Antibody Fv variants against a Staphylococcaceae tail assembly chaperone

The target was a tail assembly chaperone from Staphylococcaceae: MQINYKGKQLELSFGFRFINTIDRINGTRMEQDGQNLNFGSGLESFVPMLQTGSPVLVGRAILAATQHHKKAPTMDDLDEILNDIADNVGLQEFADEIIEELGKQPMTRKIVSRAVEDELETKKAKKEKK

The starting Fv, numbered sequentially along its heavy (HC) and light (LC) chains, was: VH: QVQLVQSGAEVKKPGASVKVSCKASGYDPLKGQVHWVRQAPGQGLEWMGRIYPNLLTIKYAPRLQDRVTMTRDTSTSTVYMELSSLRSEDTAVYYCARYINRSEVYWGQGTTVTVSS VL: DVVMTQSPLSLPVTLGQPASISCKSSQSLLDYRGNNRLNWFQQRPGQSPRRLIYWASNRDSGVPDRFSGSGSGTDFTLKISRVEAEDVGVYYCMQDVQFPPTFGQGTRLEIK

Here is the predicted structure of the unmutated complex.
């Protein structure tokens, strides 16, 4: 996966550096119902939140996924990057691709699968209460 | 009006390469995603891959990933699909499809590629 | 790869009558957001394919409301409430939840 940054394509990395950064920035204090993995890393809370296609969460993902570059984007660069994605790809579509990529990797696939299961159960419970 | 115009029919020998073009008009050529789908004579549809022209983010069908290359040229509003090491079973009509948004998809007219000795 | 199986493979229909095409997948087509990622395409004779339905039940822009999709999980149906002459062609289902995307083998709709 990549983004446009200053006239060039910039590769995104979803390895350990990404995981470690998201855990630190998005750290989960916990809260719970005991069935969900609220004891997990910031990545476990980040994935469900990213499912909404929020510009804030997409932006955090991009910053975390580009840290390995010598001239990596900063917060000040995100307006242009996110607007380019929103106009030409779609923020929800881009978020879906990030989640799909995380779901393929050994280090993150169980975290993603668990977050997906928890979200589906929450939506099912809401529909039944209507 | 959105239009996708593909390059003309091609006849190739086994082992050659073919490069099919898909030129967009009536909208921003960097917008959305472009899929390539082929259809062998009398057969169904096979997905080959897709590109986000804006981001150059590409996925190839695993069966073809060693032989297919997708590129774009922003100055001509064109996306390309190149298939190398052609075989007789690559004889098909090749379609480009542009996904503008979730509910709007446009198709090229198709390009017939015939591989025969 | 996810196998998509359509039935019937040939569907002769009288004008003005309903038509129904079944598509079954070898795996669930639910994505992580709970959407059934099943699409329906129409290919009229001598023409490029056209998407009719995305995500099981949503019509693409410009698709007549006589076309409807339904189903979930592994079992899906495309319905045409009243078949018109222009509906002649081959209909394909396609999943895009598991990589790579895969198509069904097609259902040929013909007028009796």

All structures and statements about binding here came from computed models of the interface, and nothing was measured.

The first mutant was HC L55Q, in CDR-H2, where the leucine rested against target I3, V89 and F94. The modelled interface deteriorated sharply. No reliable pose emerged, probably because a polar amide was a poor partner for those hydrophobic side chains.

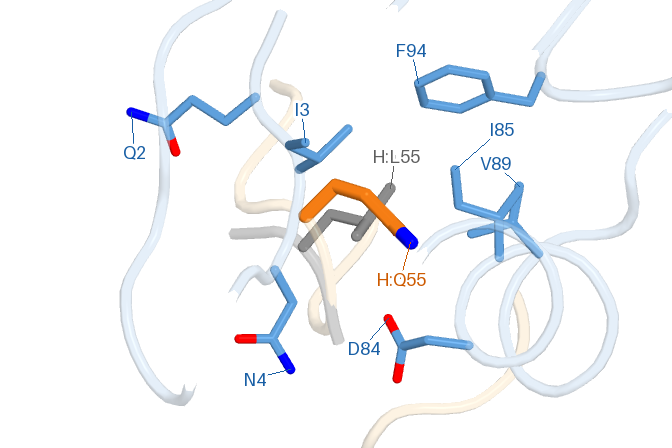
HC L55Q near target I3, V89 and F94, with the old side chain in gray, the new one in orange and target residues in blue. The close-ups each come from a single predicted structure, whose polar contacts are dashed; the discussion ignores those that don't recur across predictions.

LC Y32W changed a CDR-L1 tyrosine that lay against target Q51, D96, I99 and V116 and hydrogen-bonded to D96. This mutant ranked far below the parent and could not be placed on the target with confidence. Tryptophan is bulkier and lacks the hydroxyl, and either difference may have spoiled the fit.

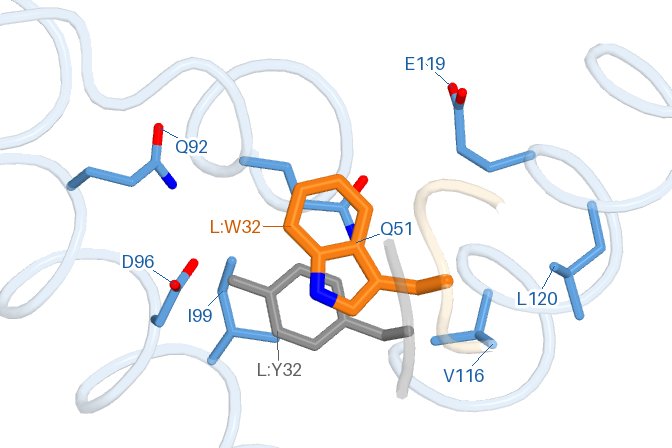
LC Y32W with target Q51, D96, I99 and V116.

In CDR-H1, HC K31D replaced a lysine that touched target N88. The edit was predicted to be very harmful, and the binding mode became uncertain. Target D84 and D87 make that helix acidic, so the new negative charge was plausibly repelled.

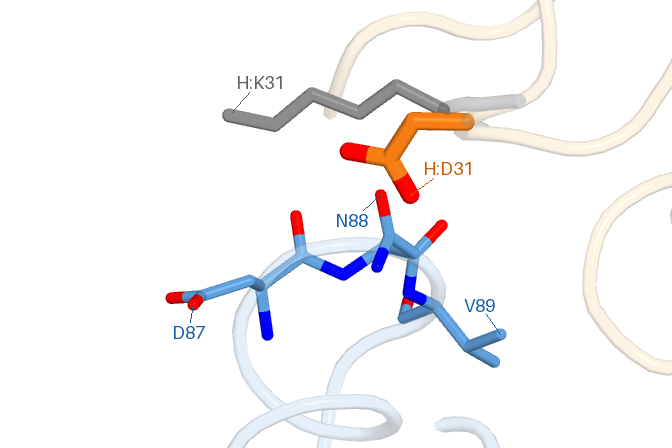
HC K31D laid onto the parent's pose, beside target D87, N88 and V89.

HC Y52L removed a CDR-H2 ring that leaned on target V89. The ranking hardly moved, and the parent was kept. Leucine only grazed V89, which suggested that close aromatic packing was dispensable here.

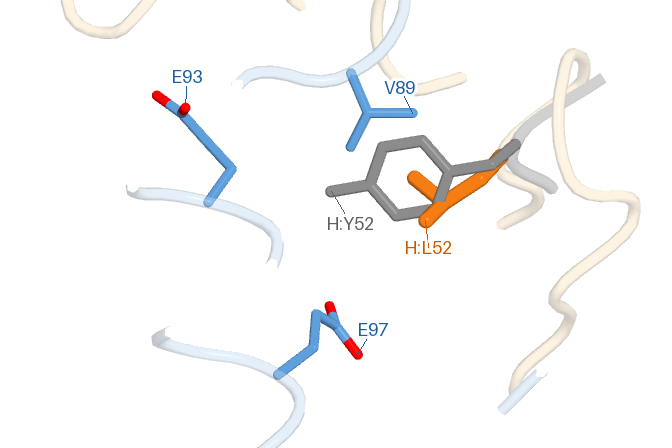
HC Y52L with target V89, E93 and E97.

HC Y52K put lysine in place of the same tyrosine next to target V89. It ranked much lower and gave no dependable pose. Since leucine had been tolerated, the position seemed to prefer an uncharged, largely hydrophobic side chain, despite target E93 and E97 nearby.

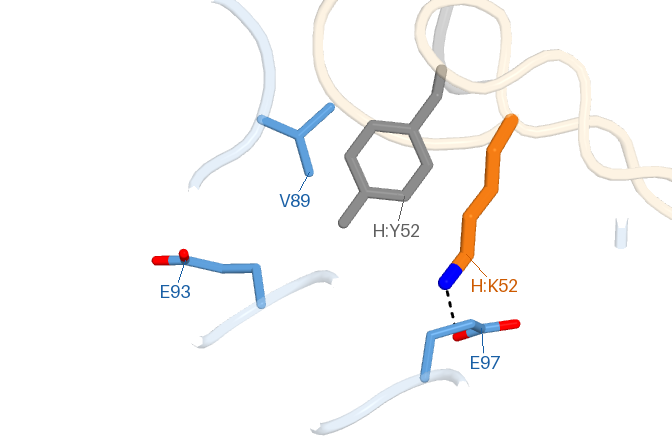
HC Y52K with target V89, E93 and E97.

LC R33Y altered a CDR-L1 arginine that touched target Q92, formed a salt bridge with target D96 and had a backbone hydrogen bond to target K123. A large deterioration followed in the modelled interface. With no trustworthy pose to inspect, both the lost charge and the bulky ring were possible causes.

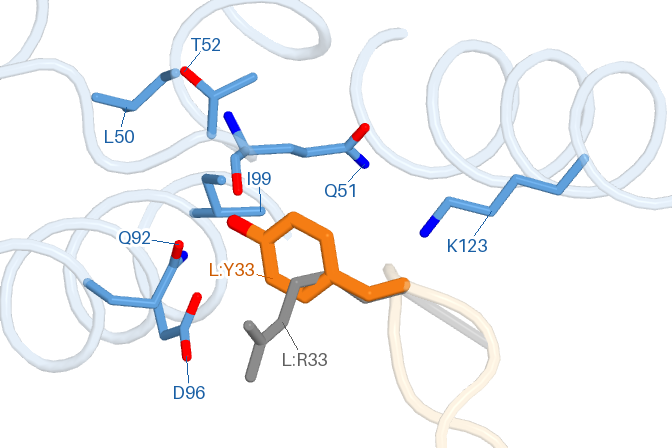
LC R33Y laid onto the parent's pose, near target Q92, D96 and K123.

LC R33H exchanged that arginine, with its contacts to target Q92, D96 and K123, for histidine. The modelled interface improved greatly, and this mutant became the parent. Histidine still touched Q92 and made a hydrogen bond to D96 in place of the salt bridge. Nearby, LC L30 gained packing against target K123 and K124, and LC Y32 against target E119. The salt bridge was evidently not essential. A compact polar ring may have let the loop settle against the target in a way that neither arginine nor tyrosine allowed.

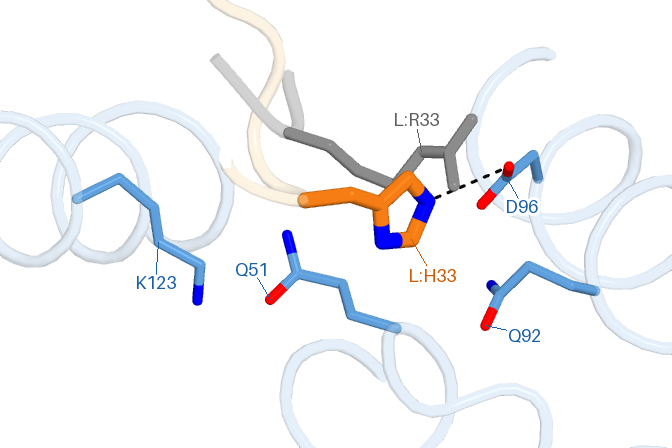
LC R33H with target Q51, Q92, D96 and K123.

HC N54Y replaced a CDR-H2 asparagine that hydrogen-bonded to target N4 and D84 and touched target N88. Predicted to be helpful, the edit was carried forward. The tyrosine spread across target I3, N4, D84, I85, N88 and V89, with hydrogen bonds to D84 and the N4 backbone. HC Y52 and HC L55 also reached target E97, although the leucine lost target I3. The gain probably came from covering more hydrophobic surface between strand and helix while still satisfying the polar partners.

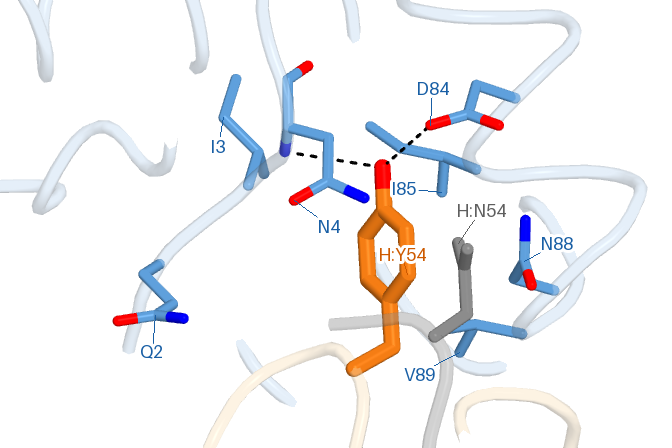
HC N54Y among target I3, N4, D84, I85, N88 and V89.

HC L55H changed the leucine that now sat against target V89, F94 and E97 and shared a backbone hydrogen bond with target Q2. The mutant ranked lower than the parent. Histidine kept all those partners, so the contacts alone did not explain the drop. As with glutamine, added polarity beside V89 and F94 was a likely cost.

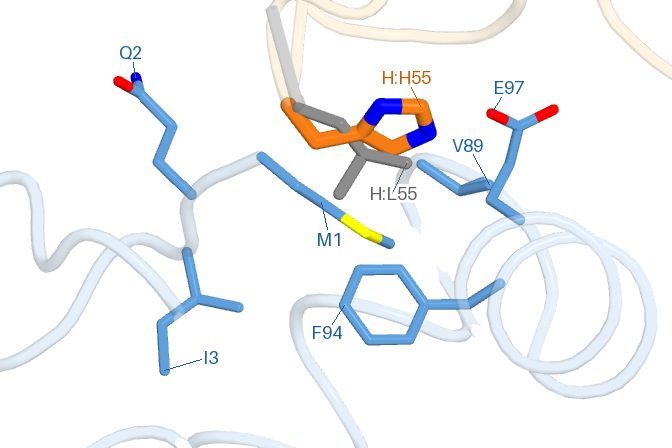
HC L55H with target Q2, V89, F94 and E97.

HC Y52K was then made in the current parent, whose tyrosine touched both target V89 and E97. The prediction was that it did considerable harm. Lysine formed a salt bridge with E97 but left V89. Meanwhile HC G32 lost its backbone hydrogen bond with target N88, and HC Y54 lost target I3 and its bond to the target N4 backbone. The new charge pair apparently could not repay the lost packing and hydrogen bonds.

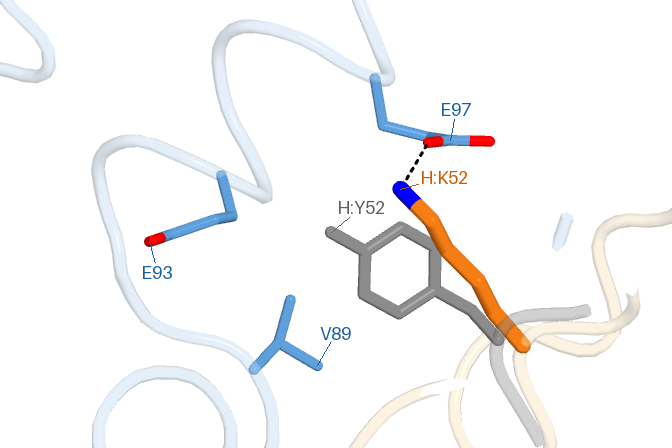
HC Y52K in the updated parent, with target V89, E93 and E97.

LC D31F replaced a CDR-L1 aspartate that only brushed target L120 and K123. The modelled interface deteriorated badly. Phenylalanine found target Q51 and the pose shifted, with HC Y54 losing contact with target I3 and I85. The aspartate may have supported the loop's shape, or the large ring may have forced the move.

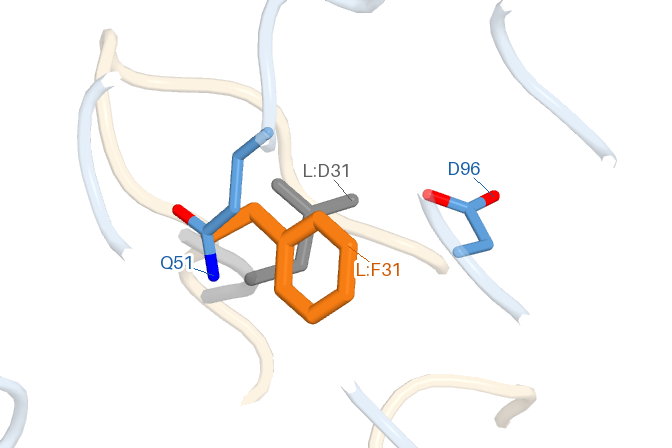
LC D31F near target Q51 and D96, with the parent laid onto the mutant's pose.

In CDR-H3, HC R102Y removed an arginine that formed a salt bridge with target E93. This was predicted to be harmless but no improvement, so the arginine stayed. Tyrosine made no lasting target contact, while HC R50 gained a salt bridge with target E100 and LC Y32 reached target L120. Either the original bridge contributed little or these gains offset its loss.

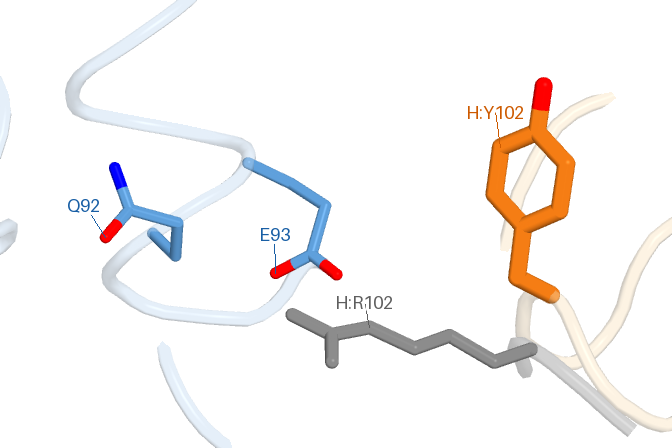
HC R102Y with target Q92 and E93.

HC T57W changed a CDR-H2 threonine that touched target M1 and hydrogen-bonded to target E97. It fell far below the parent in the ranking. Tryptophan lay against target M1, V89, F94 and E97 and bonded to the target Q2 backbone, but the hydrogen bond to E97 disappeared. HC Y52 also lost target E97, and HC Y54 lost target I3 and the N4 backbone bond. The big ring seemed to win its contacts at its neighbors' expense.

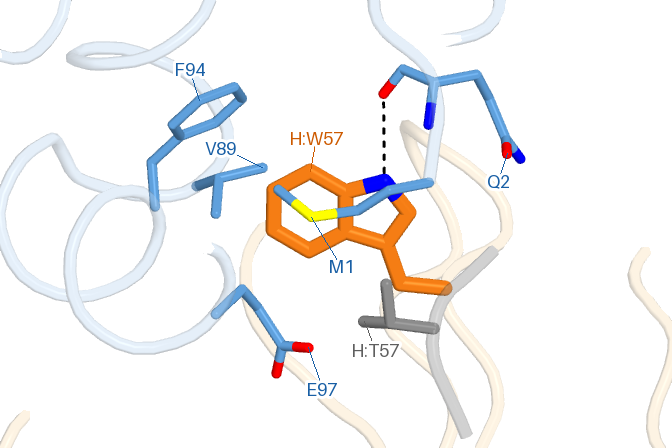
HC T57W with target M1, Q2, V89, F94 and E97.

HC T57S swapped the same threonine, beside target M1 and E97, for serine. It ranked higher and was kept. Serine held the hydrogen bond to E97 and gave up M1. Elsewhere, LC Y32 gained target L120, while HC Y54 lost target I3 and HC L55 lost target E97. These exchanges did not clearly explain the improvement, though a hydroxyl with less bulk may have eased crowding in the loop.

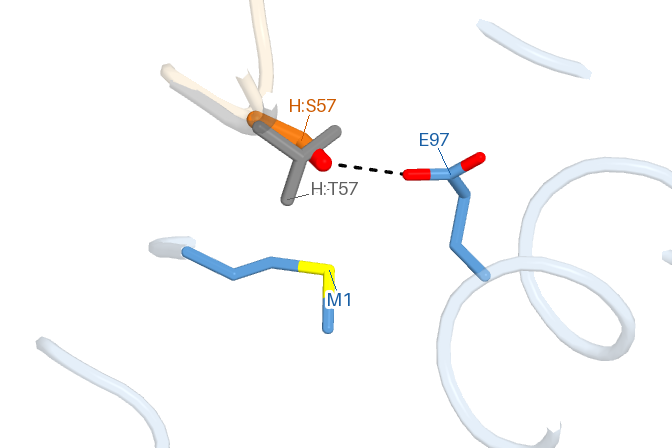
HC T57S with target M1 and E97.

The best design overall was LC R33H + HC N54Y + HC T57S, which ranked far above the start and had a confidently predicted interface: VH: QVQLVQSGAEVKKPGASVKVSCKASGYDPLKGQVHWVRQAPGQGLEWMGRIYPYLLSIKYAPRLQDRVTMTRDTSTSTVYMELSSLRSEDTAVYYCARYINRSEVYWGQGTTVTVSS VL: DVVMTQSPLSLPVTLGQPASISCKSSQSLLDYHGNNRLNWFQQRPGQSPRRLIYWASNRDSGVPDRFSGSGSGTDFTLKISRVEAEDVGVYYCMQDVQFPPTFGQGTRLEIK

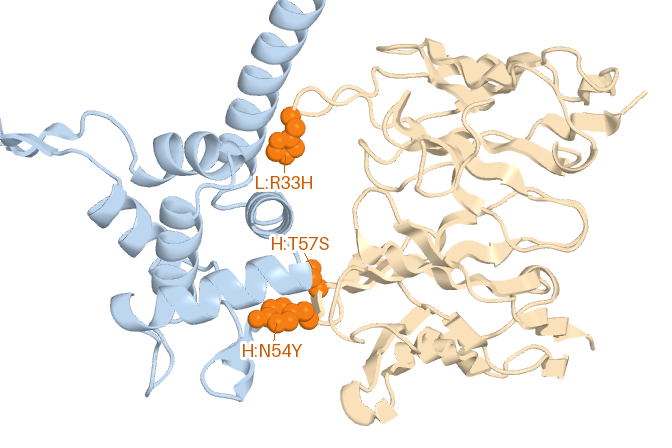
The whole final complex, with the target in pale blue, the binder in pale orange and the side chains changed from the start as orange spheres.

The predictions favored an interface carried mainly by CDR-H2 and CDR-L1. In CDR-H2, that meant tyrosine at HC 54 to cover target I85 and V89 while bonding to target D84, leucine at HC 55 against target V89 and F94, tyrosine or leucine at HC 52, and a small hydroxyl side chain at HC 57 for target E97. In CDR-L1, they favored tyrosine at LC 32 and histidine at LC 33, both hydrogen-bonded to target D96, with LC L30 lying along target K123, K124 and K127. HC K31 and HC G32 held target N88. Salt bridges from HC R50, HC K59 and HC R102 reached target E97, E100 and E93, respectively, although the first two were never varied and the third was replaceable.

The predictions argued against polar residues at HC 55, lysine at HC 52, aspartate at HC 31, and bulkier aromatic replacements at HC 57, LC 31, LC 32 and LC 33. An added ring paid off where it extended packing and kept existing polar partners, whereas new contacts that unsettled the pose or cost key hydrogen bonds went with lower rankings.